Side-chain changes in a minibinder against SecB

An arginine stands out from a helix of SecB, a charged landmark beside a loop rich in leucine and proline. Our target is this protein-export protein from Alphaproteobacteria, and our binder is a helical miniprotein of 90 residues. None of these binders has been made or assayed, so all structures and effects on binding are predictions.

The target sequence: MDVQAKIITQFVRDLSFENPQGPMSFRAQTEKPEIKANIDVKATNQKDTNVFEIELNINIAAIQNEKSVYLIDLKYVGIFEIENLTDDIREPYLLVECPRLIFPFARRIIYDLHADGGLPPLLLDPVNFAKLYQQKKEAKEESIN

The starting binder: NKLSSEELLAIFADEVEEYAKELKKRYDRVKNEGGSAGDFLIQMDAERDDLIVALFEKYKDDVSKDAEEYYDLEDKMIEIFDEIVKKALQ

Backbone model:
Amino acid sequence: MDVQAKIITQFVRDLSFENPQGPMSFRAQTEKPEIKANIDVKATNQKDTNVFEIELNINIAAIQNEKSVYLIDLKYVGIFEIENLTDDIREPYLLVECPRLIFPFARRIIYDLHADGGLPPLLLDPVNFAKLYQQKKEAKEESIN
Amino acid sequence: NKLSSEELLAIFADEVEEYAKELKKRYDRVKNEGGSAGDFLIQMDAERDDLIVALFEKYKDDVSKDAEEYYDLEDKMIEIFDEIVKKALQ
Repeated sequence: MDVQAKIITQFVRDLSFENPQGPMSFRAQTEKPEIKANIDVKATNQKDTNVFEIELNINIAAIQNEKSVYLIDLKYVGIFEIENLTDDIREPYLLVECPRLIFPFARRIIYDLHADGGLPPLLLDPVNFAKLYQQKKEAKEESIN
Repeated sequence: NKLSSEELLAIFADEVEEYAKELKKRYDRVKNEGGSAGDFLIQMDAERDDLIVALFEKYKDDVSKDAEEYYDLEDKMIEIFDEIVKKALQ
């Protein structure tokens, strides 16, 4: 497996942070909000190149009494130059390995948003991107037709 | 009373050493029987991440809540996994 990948650049494509009550959301509460997080991965390739775009779409919602207390939506992109991708490993490499390499930067942004928003810190649990990939692949196969 | 990051990494390294013994058997079978390198990669990556997740869950009271230390631990676990597995599959 002689794949060679370089991150050319990384950037925030889109960021939405809705935090209307700031720290006051948690001062009068007797119960902590439930945090829901969703992560999706999208890969695109400029045809006839070895350049790939990997987009993490991360959605965080703090829910209390079935209403959102704050929301974060982040689209974080890595641009990769990748050599020696074979057909056998292309999709797993782009949707498992590449996301893993850029995720640390996206999670720092989310941590910093909590700090800047006057919210309790949120440290995201480690992510199993291989399982996310497999779950998405199975769902797509079941929904065809 | 709490385990340090160094102690957690040592525990993880021991778990990965045991895992690598079984991974080597699967690796040799794939090579000898012409199995899929892509399937092997996917399975190994999933298992790596499961080992990391399991350690964070099992020792959640010991893991630092400082973001730099928290994420540094995870990054070092990935490095340890890659190092041990690379050596085992040579």

That arginine is the target's R107, and the loop runs from P121 to N128. The binder's helix 3 meets R107 with Y71, E74 and D75. Its helix 2 stretches from target D88, past V96 and E97, to P126. Each design modifies the best one so far, the incumbent, and is compared with it.

1. We begin with Y71L, and predicted affinity is lower. The binder's tyrosine lies against target R107 and L123 and hydrogen-bonds to the backbone of L124. Leucine has neither ring nor hydroxyl, a plausible cause, although this variant cannot be placed reliably on the target.

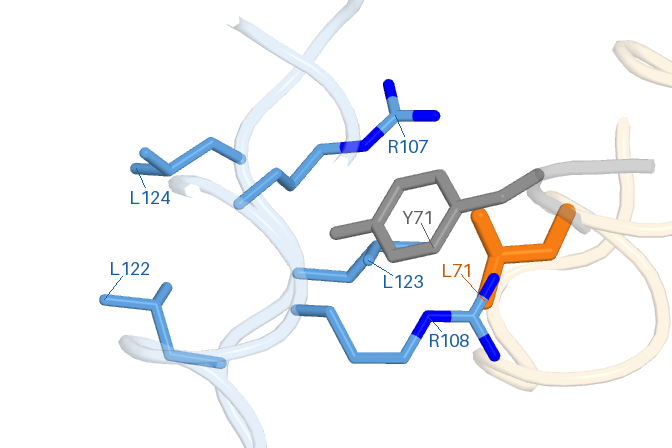
Y71L near target R107, L123 and L124, with the old side chain gray, the new one orange and target residues blue. Dashes in these pictures mark polar contacts in a single prediction; the text follows the consensus of the predictions, so the two can differ.

2. E68D+Y70F also ranks lower than the start. On helix 3, E68 grazes target R108 and Y70 rests on target L123. One change shortens an acid and the other removes a hydroxyl, but with the resulting pose uncertain, the contacts do not explain the loss.

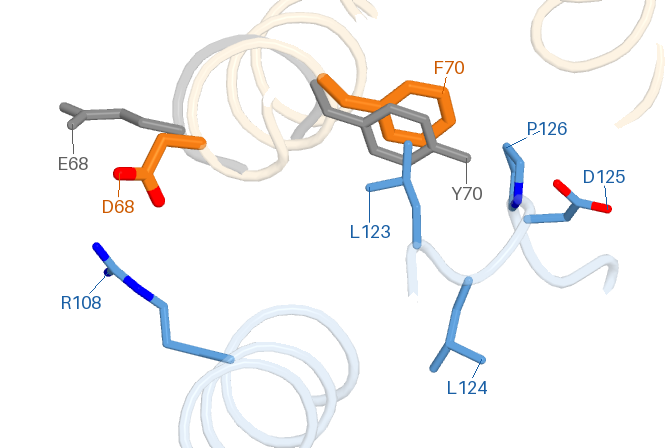
E68D+Y70F beside target R108 and L123 through P126.

3. With A46G+Y71H, the modelled interaction gets weaker, and no dependable complex emerges. In the incumbent, the backbone of A46 on helix 2 hydrogen-bonds to target N128. Glycine may loosen that helix, or histidine may fall short of the target backbone that tyrosine reaches.

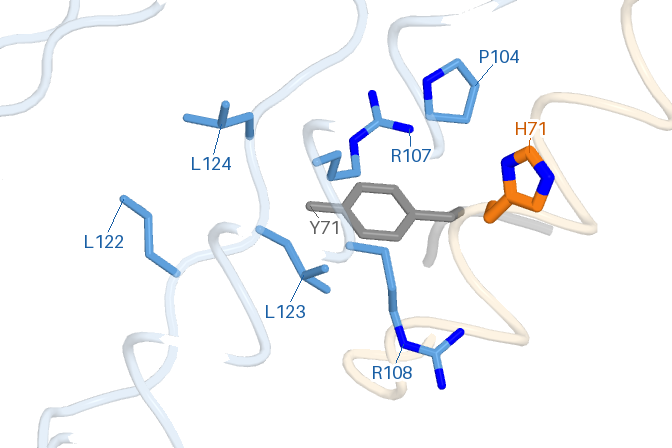
Y71H with target R107, L123 and L124.

4. Next is Y71I, whose predicted effect is strongly negative. Again the placement is unreliable. Isoleucine, branched near the backbone, is a poor mimic of a long, flat ring. Taken together, the replacements at binder position 71 suggest that this spot suits tyrosine's shape and hydroxyl.

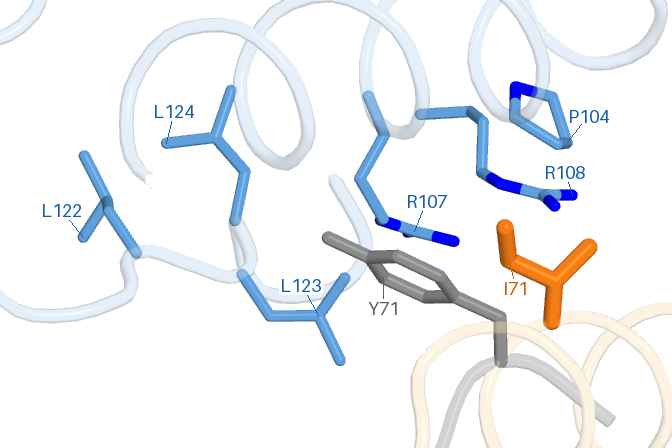
Y71I among target P104, R107 and L122 through L124.

5. I42V+Y70R ranks higher and becomes the incumbent. On helix 2, valine keeps isoleucine's contacts with target Y133 and Q134 and trades P92 for A130. Arginine at 70 still leans on target L123, presumably through its hydrocarbon stem. Elsewhere, binder L41 picks up target I89, while binder R48 loses its salt bridge to target E97. We cannot credit either change alone.

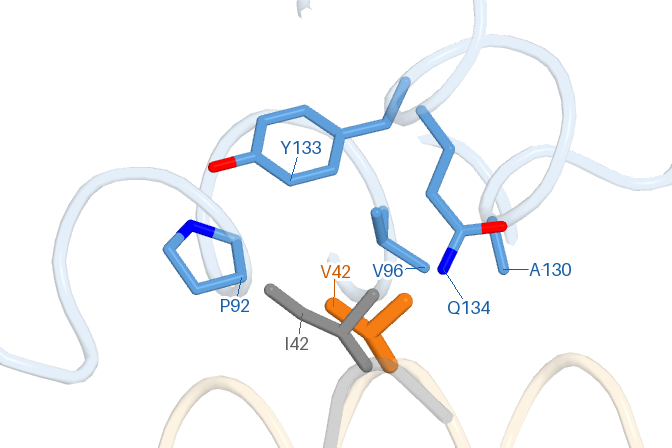
I42V facing target P92, A130, Y133 and Q134.

6. For D45G+A67I, predicted affinity is much higher, and both changes carry forward. On helix 2, D45 sits against target V96 and near the like charge of E97. Glycine removes that acid, and the bridge from binder R48 to target E97 returns, as does one from binder D50 to target K131. On helix 3, isoleucine extends alanine's contact with target Y111 and L123 to P121 and L122. Less repulsion and fuller hydrophobic packing may both contribute.

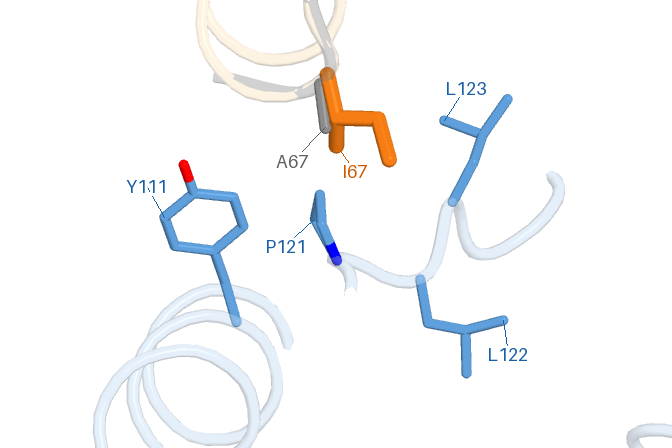
A67I with target Y111, P121, L122 and L123.

7. A46E+R70Q makes the modelled interaction much weaker. Alanine at 46 nestles against target K131, whereas glutamate only skims it, despite the opposite charge. Glutamine at 70 gives up target L123, and binder I67 slips off target L122. Lost packing on either helix could be responsible.

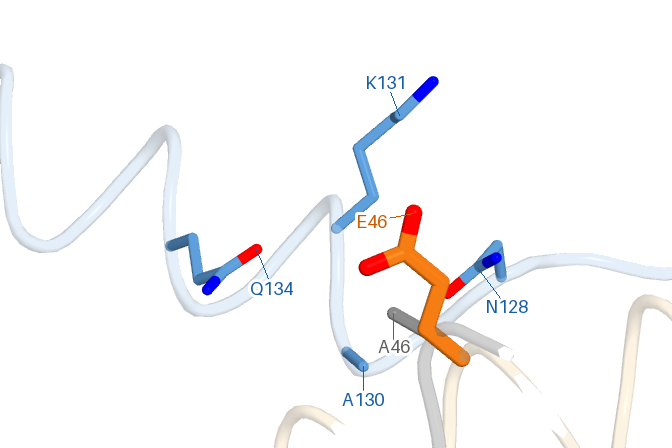
A46E near target N128, A130, K131 and Q134.

8. Now consider D50Q+D75Q, which ranks far lower. In the incumbent, these aspartates form salt bridges with target K131 and R107, respectively. Neutral glutamine cannot replace that charge pairing, though we have no trustworthy pose to show what it does instead.

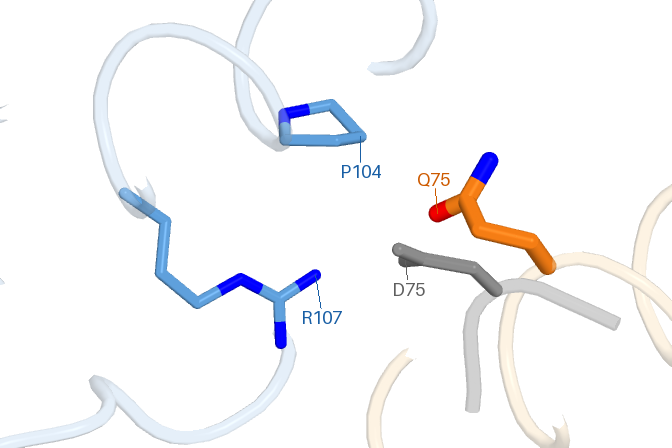
D75Q beside target P104 and R107.

9. For V42T+D75I, the predicted effect is sharply negative. Threonine brings a hydroxyl to a packing position, keeping target Y133 and Q134 but losing P92. Isoleucine at 75 touches target P104 in place of the R107 salt bridge, and binder I67 loses target P121 and L122. The new nonpolar contact apparently cannot cover these losses.

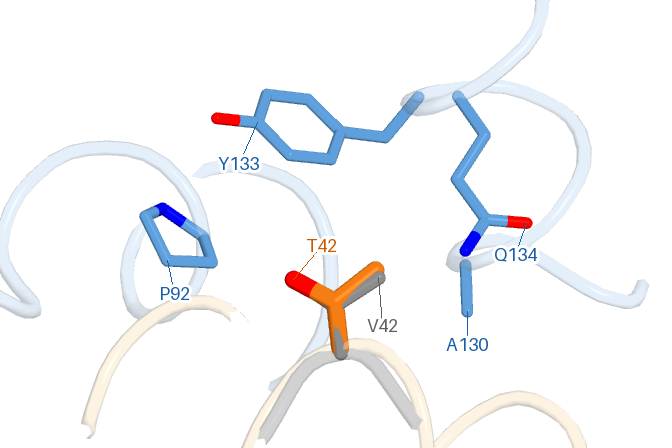
V42T with target P92, A130, Y133 and Q134.

10. G38H+E74K gives much lower predicted affinity, with no well-defined binding mode. G38, early in helix 2, lies close to target D88, I89 and P92, where histidine may be too bulky. Binder E74 pairs with target R107 and contacts P126, so lysine would set positive against positive. Either problem might suffice.

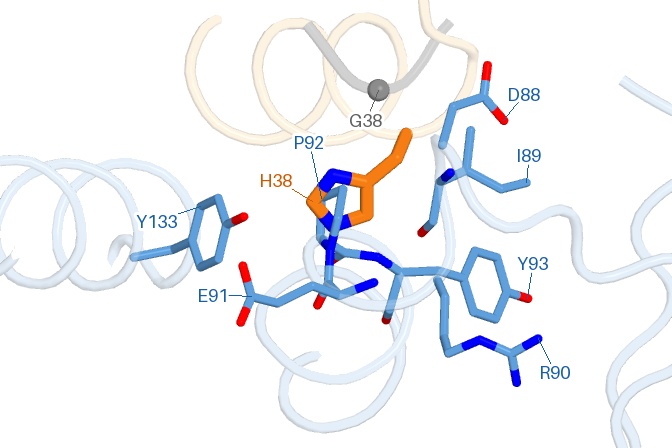
G38H, laid onto the earlier design's pose, near target D88, I89 and P92.

11. With G45A+D50N, predicted affinity is essentially unchanged, and the incumbent stays. Alanine, like glycine, makes only glancing contact around target E97. Asparagine gives up the salt bridge to target K131, so that bridge looks dispensable. This hints that D75Q is the costlier change in design 8.

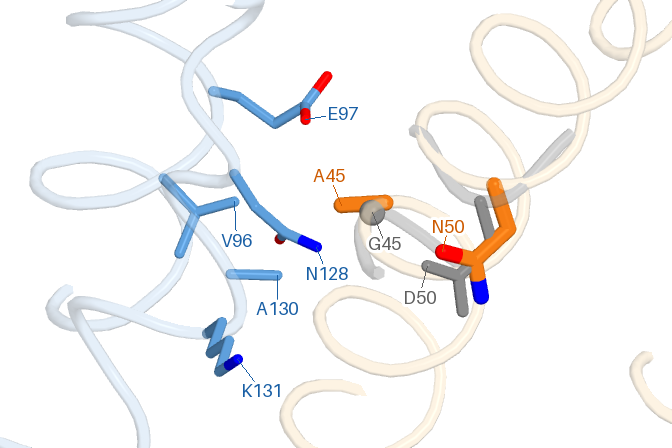
G45A+D50N alongside target V96, E97, N128 and K131.

12. D49Y comes next, and the modelled interaction gets stronger. From helix 2, aspartate contacts only target N128, while tyrosine spreads along P126, V127 and N128. Binder D75 also gains target P104, although binder D50 loses its bridge to target K131. A broad ring seems to cover this loop better, and Y49 joins the incumbent.

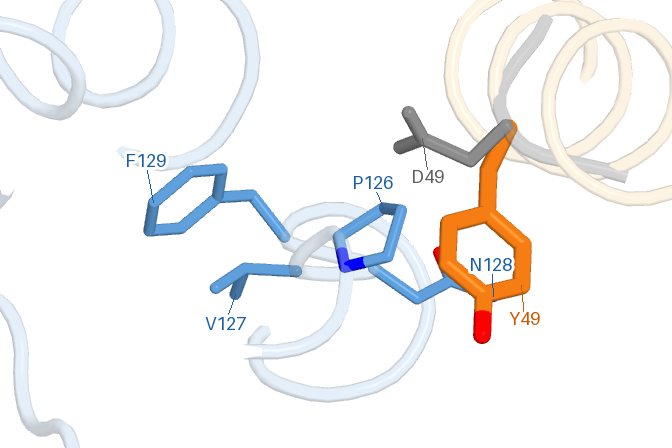
D49Y along target P126, V127, N128 and F129.

13. Y49N+D75M ranks lower. Asparagine retreats to target N128 alone. Methionine reaches target P104 and F105 but cannot form the R107 salt bridge, and binder I67 loses target P121 and L122. Both reduced loop coverage and the missing charge are plausible causes.

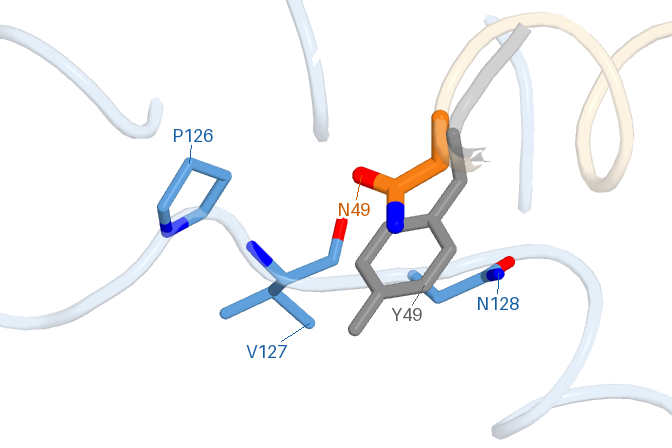
Y49N beside target P126, V127 and N128.

14. When we take Y49E by itself, predicted affinity is far lower. Glutamate keeps target N128 but lets go of P126 and V127. Aspartate, asparagine and glutamate all miss these nonpolar residues, which supports the idea that the ring's coverage is what counts.

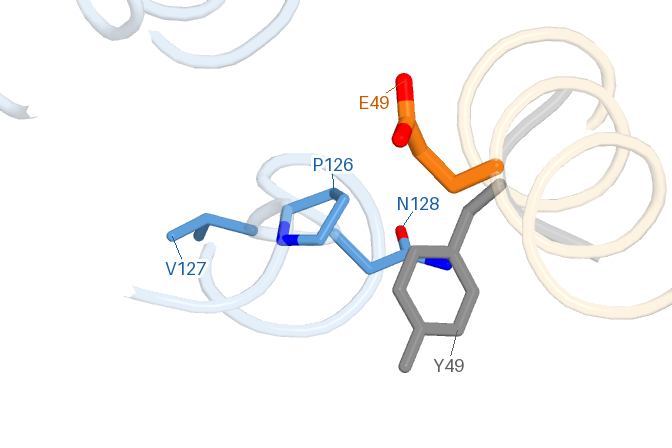
Y49E with target P126 through N128.

15. Y27V+R48W has a large negative predicted effect. Y27, on helix 1, rests against target M1 and hydrogen-bonds to its backbone, while valine hardly reaches it. Tryptophan at 48 contacts target R100 and P126 and removes a like-charge pairing with R100, but it sacrifices the E97 salt bridge. We cannot apportion the loss between these sites.

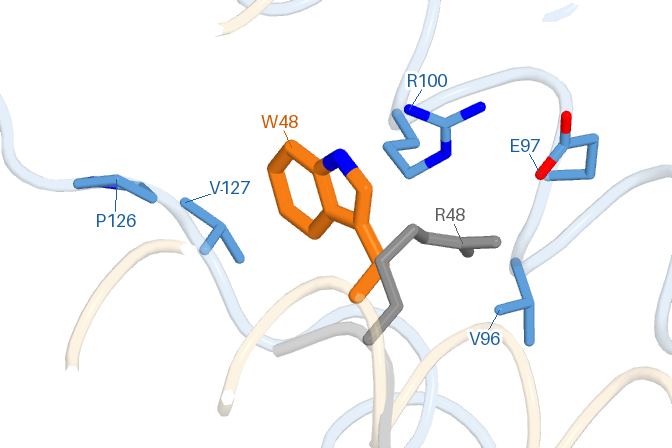
R48W among target E97, R100 and P126.

16. With A37M+G38A, predicted affinity is higher, and we have a new incumbent. At the start of helix 2, methionine settles against target I89, which alanine only brushes. A38 remains in light contact with target D88, I89 and P92, and binder L89 gains a backbone hydrogen bond to target M1. Added hydrophobic contact may help, as may alanine's preference for helices.

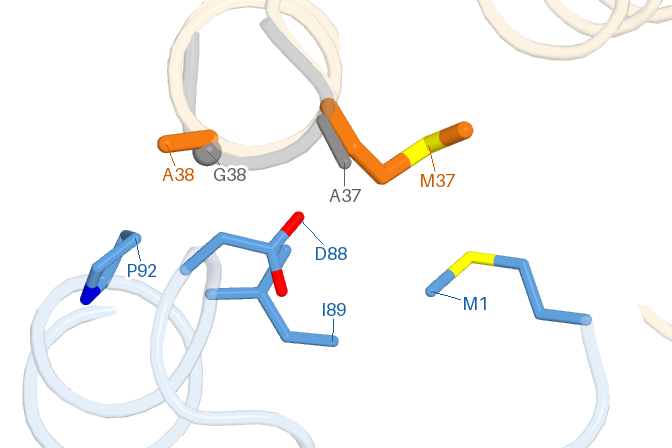
A37M+G38A near target M1, D88, I89 and P92.

17. Under R48L+E74I, the modelled interaction weakens. Leucine keeps contact with target R100 but forfeits the salt bridge to E97. Isoleucine forfeits the bridge to target R107 and only grazes P126. Nonpolar side chains appear to be poor substitutes for at least one of these charges.

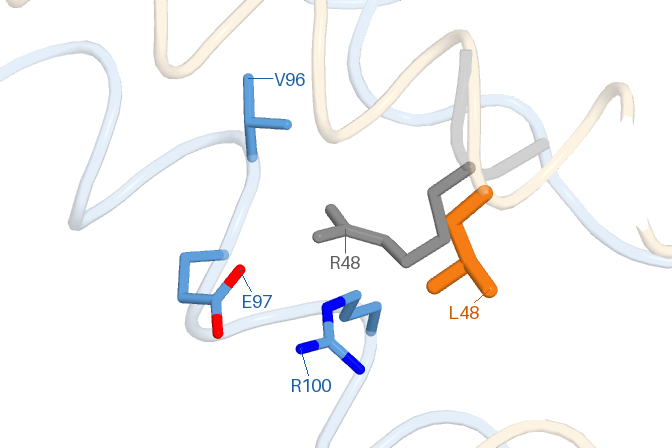
R48L facing target V96, E97 and R100.

18. G45K ranks far lower. Lysine contacts target V96 and forms a salt bridge with E97, which looks attractive locally. However, binder Y27 and L41 lose their packing with target M1, and binder M37 loses target I89. Making room for a long side chain may shift the binder off those contacts.

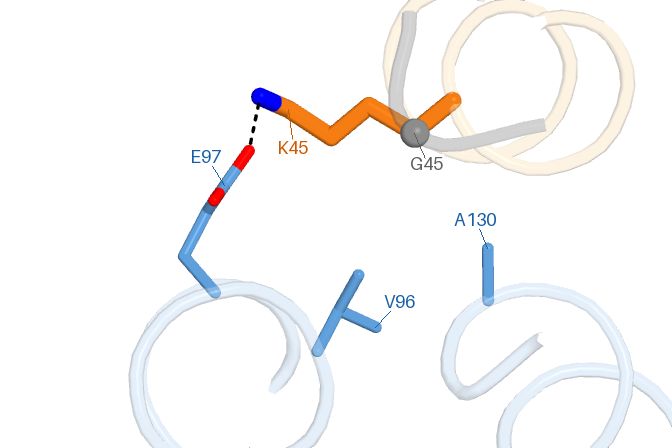
G45K with target V96, E97 and A130.

19. For G45S, the predicted effect is negative. Serine, like glycine, scarcely meets target V96, E97 and A130, and binder L41 gains contact with target E97, so the contacts offer no clear explanation. A hydroxyl may be awkward to bury here.

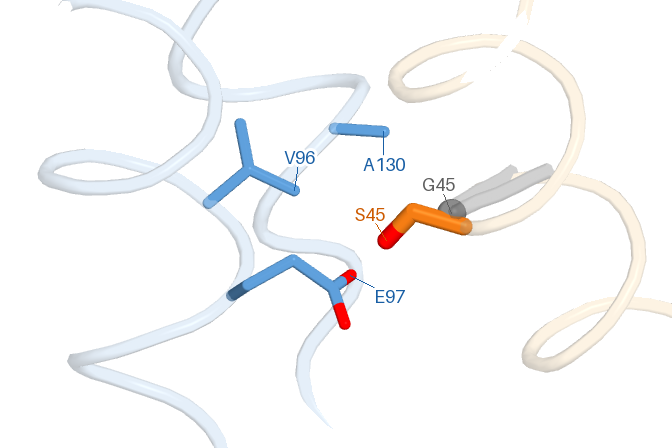
G45S beside target V96, E97 and A130.

The best design overall is therefore design 16, which carries A37M+G38A+I42V+D45G+D49Y+A67I+Y70R. It ranks far higher than the start, and its interface is predicted with confidence.

Its sequence: NKLSSEELLAIFADEVEEYAKELKKRYDRVKNEGGSMADFLVQMGAERYDLIVALFEKYKDDVSKDIEERYDLEDKMIEIFDEIVKKALQ

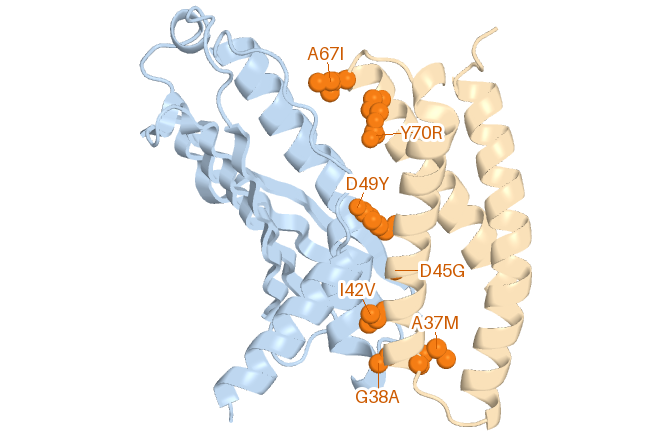
The whole final complex, with the target pale blue, the binder pale orange and side chains that differ from the start as orange spheres.

So what does SecB want from a binder? Along the target loop, the predictions favor broad nonpolar coverage. Tyrosine at binder position 49 spans target P126 to N128, and tyrosine at 71 lies against target R107 and L123 while hydrogen-bonding to the loop's backbone. Single changes support both. The binder's I67 against target Y111 and P121 to L123, R70 on target L123, V42 by target Y133 and M37 on target I89 are also favored, though each arrives with a second change.

Around this packing, the predictions favor complementary charges: acids at binder 74 and 75 for target R107, and arginine at binder 48 for target E97. That evidence also comes from paired changes. Where helix 2 passes close to the target, they favor small residues, with glycine or perhaps alanine at 45 and alanine at 38.

They argue against replacing either of those tyrosines, removing or reversing those charges, and probably adding bulk at binder 38. They also argue against a polar or long side chain at binder 45, even one that offers a new salt bridge.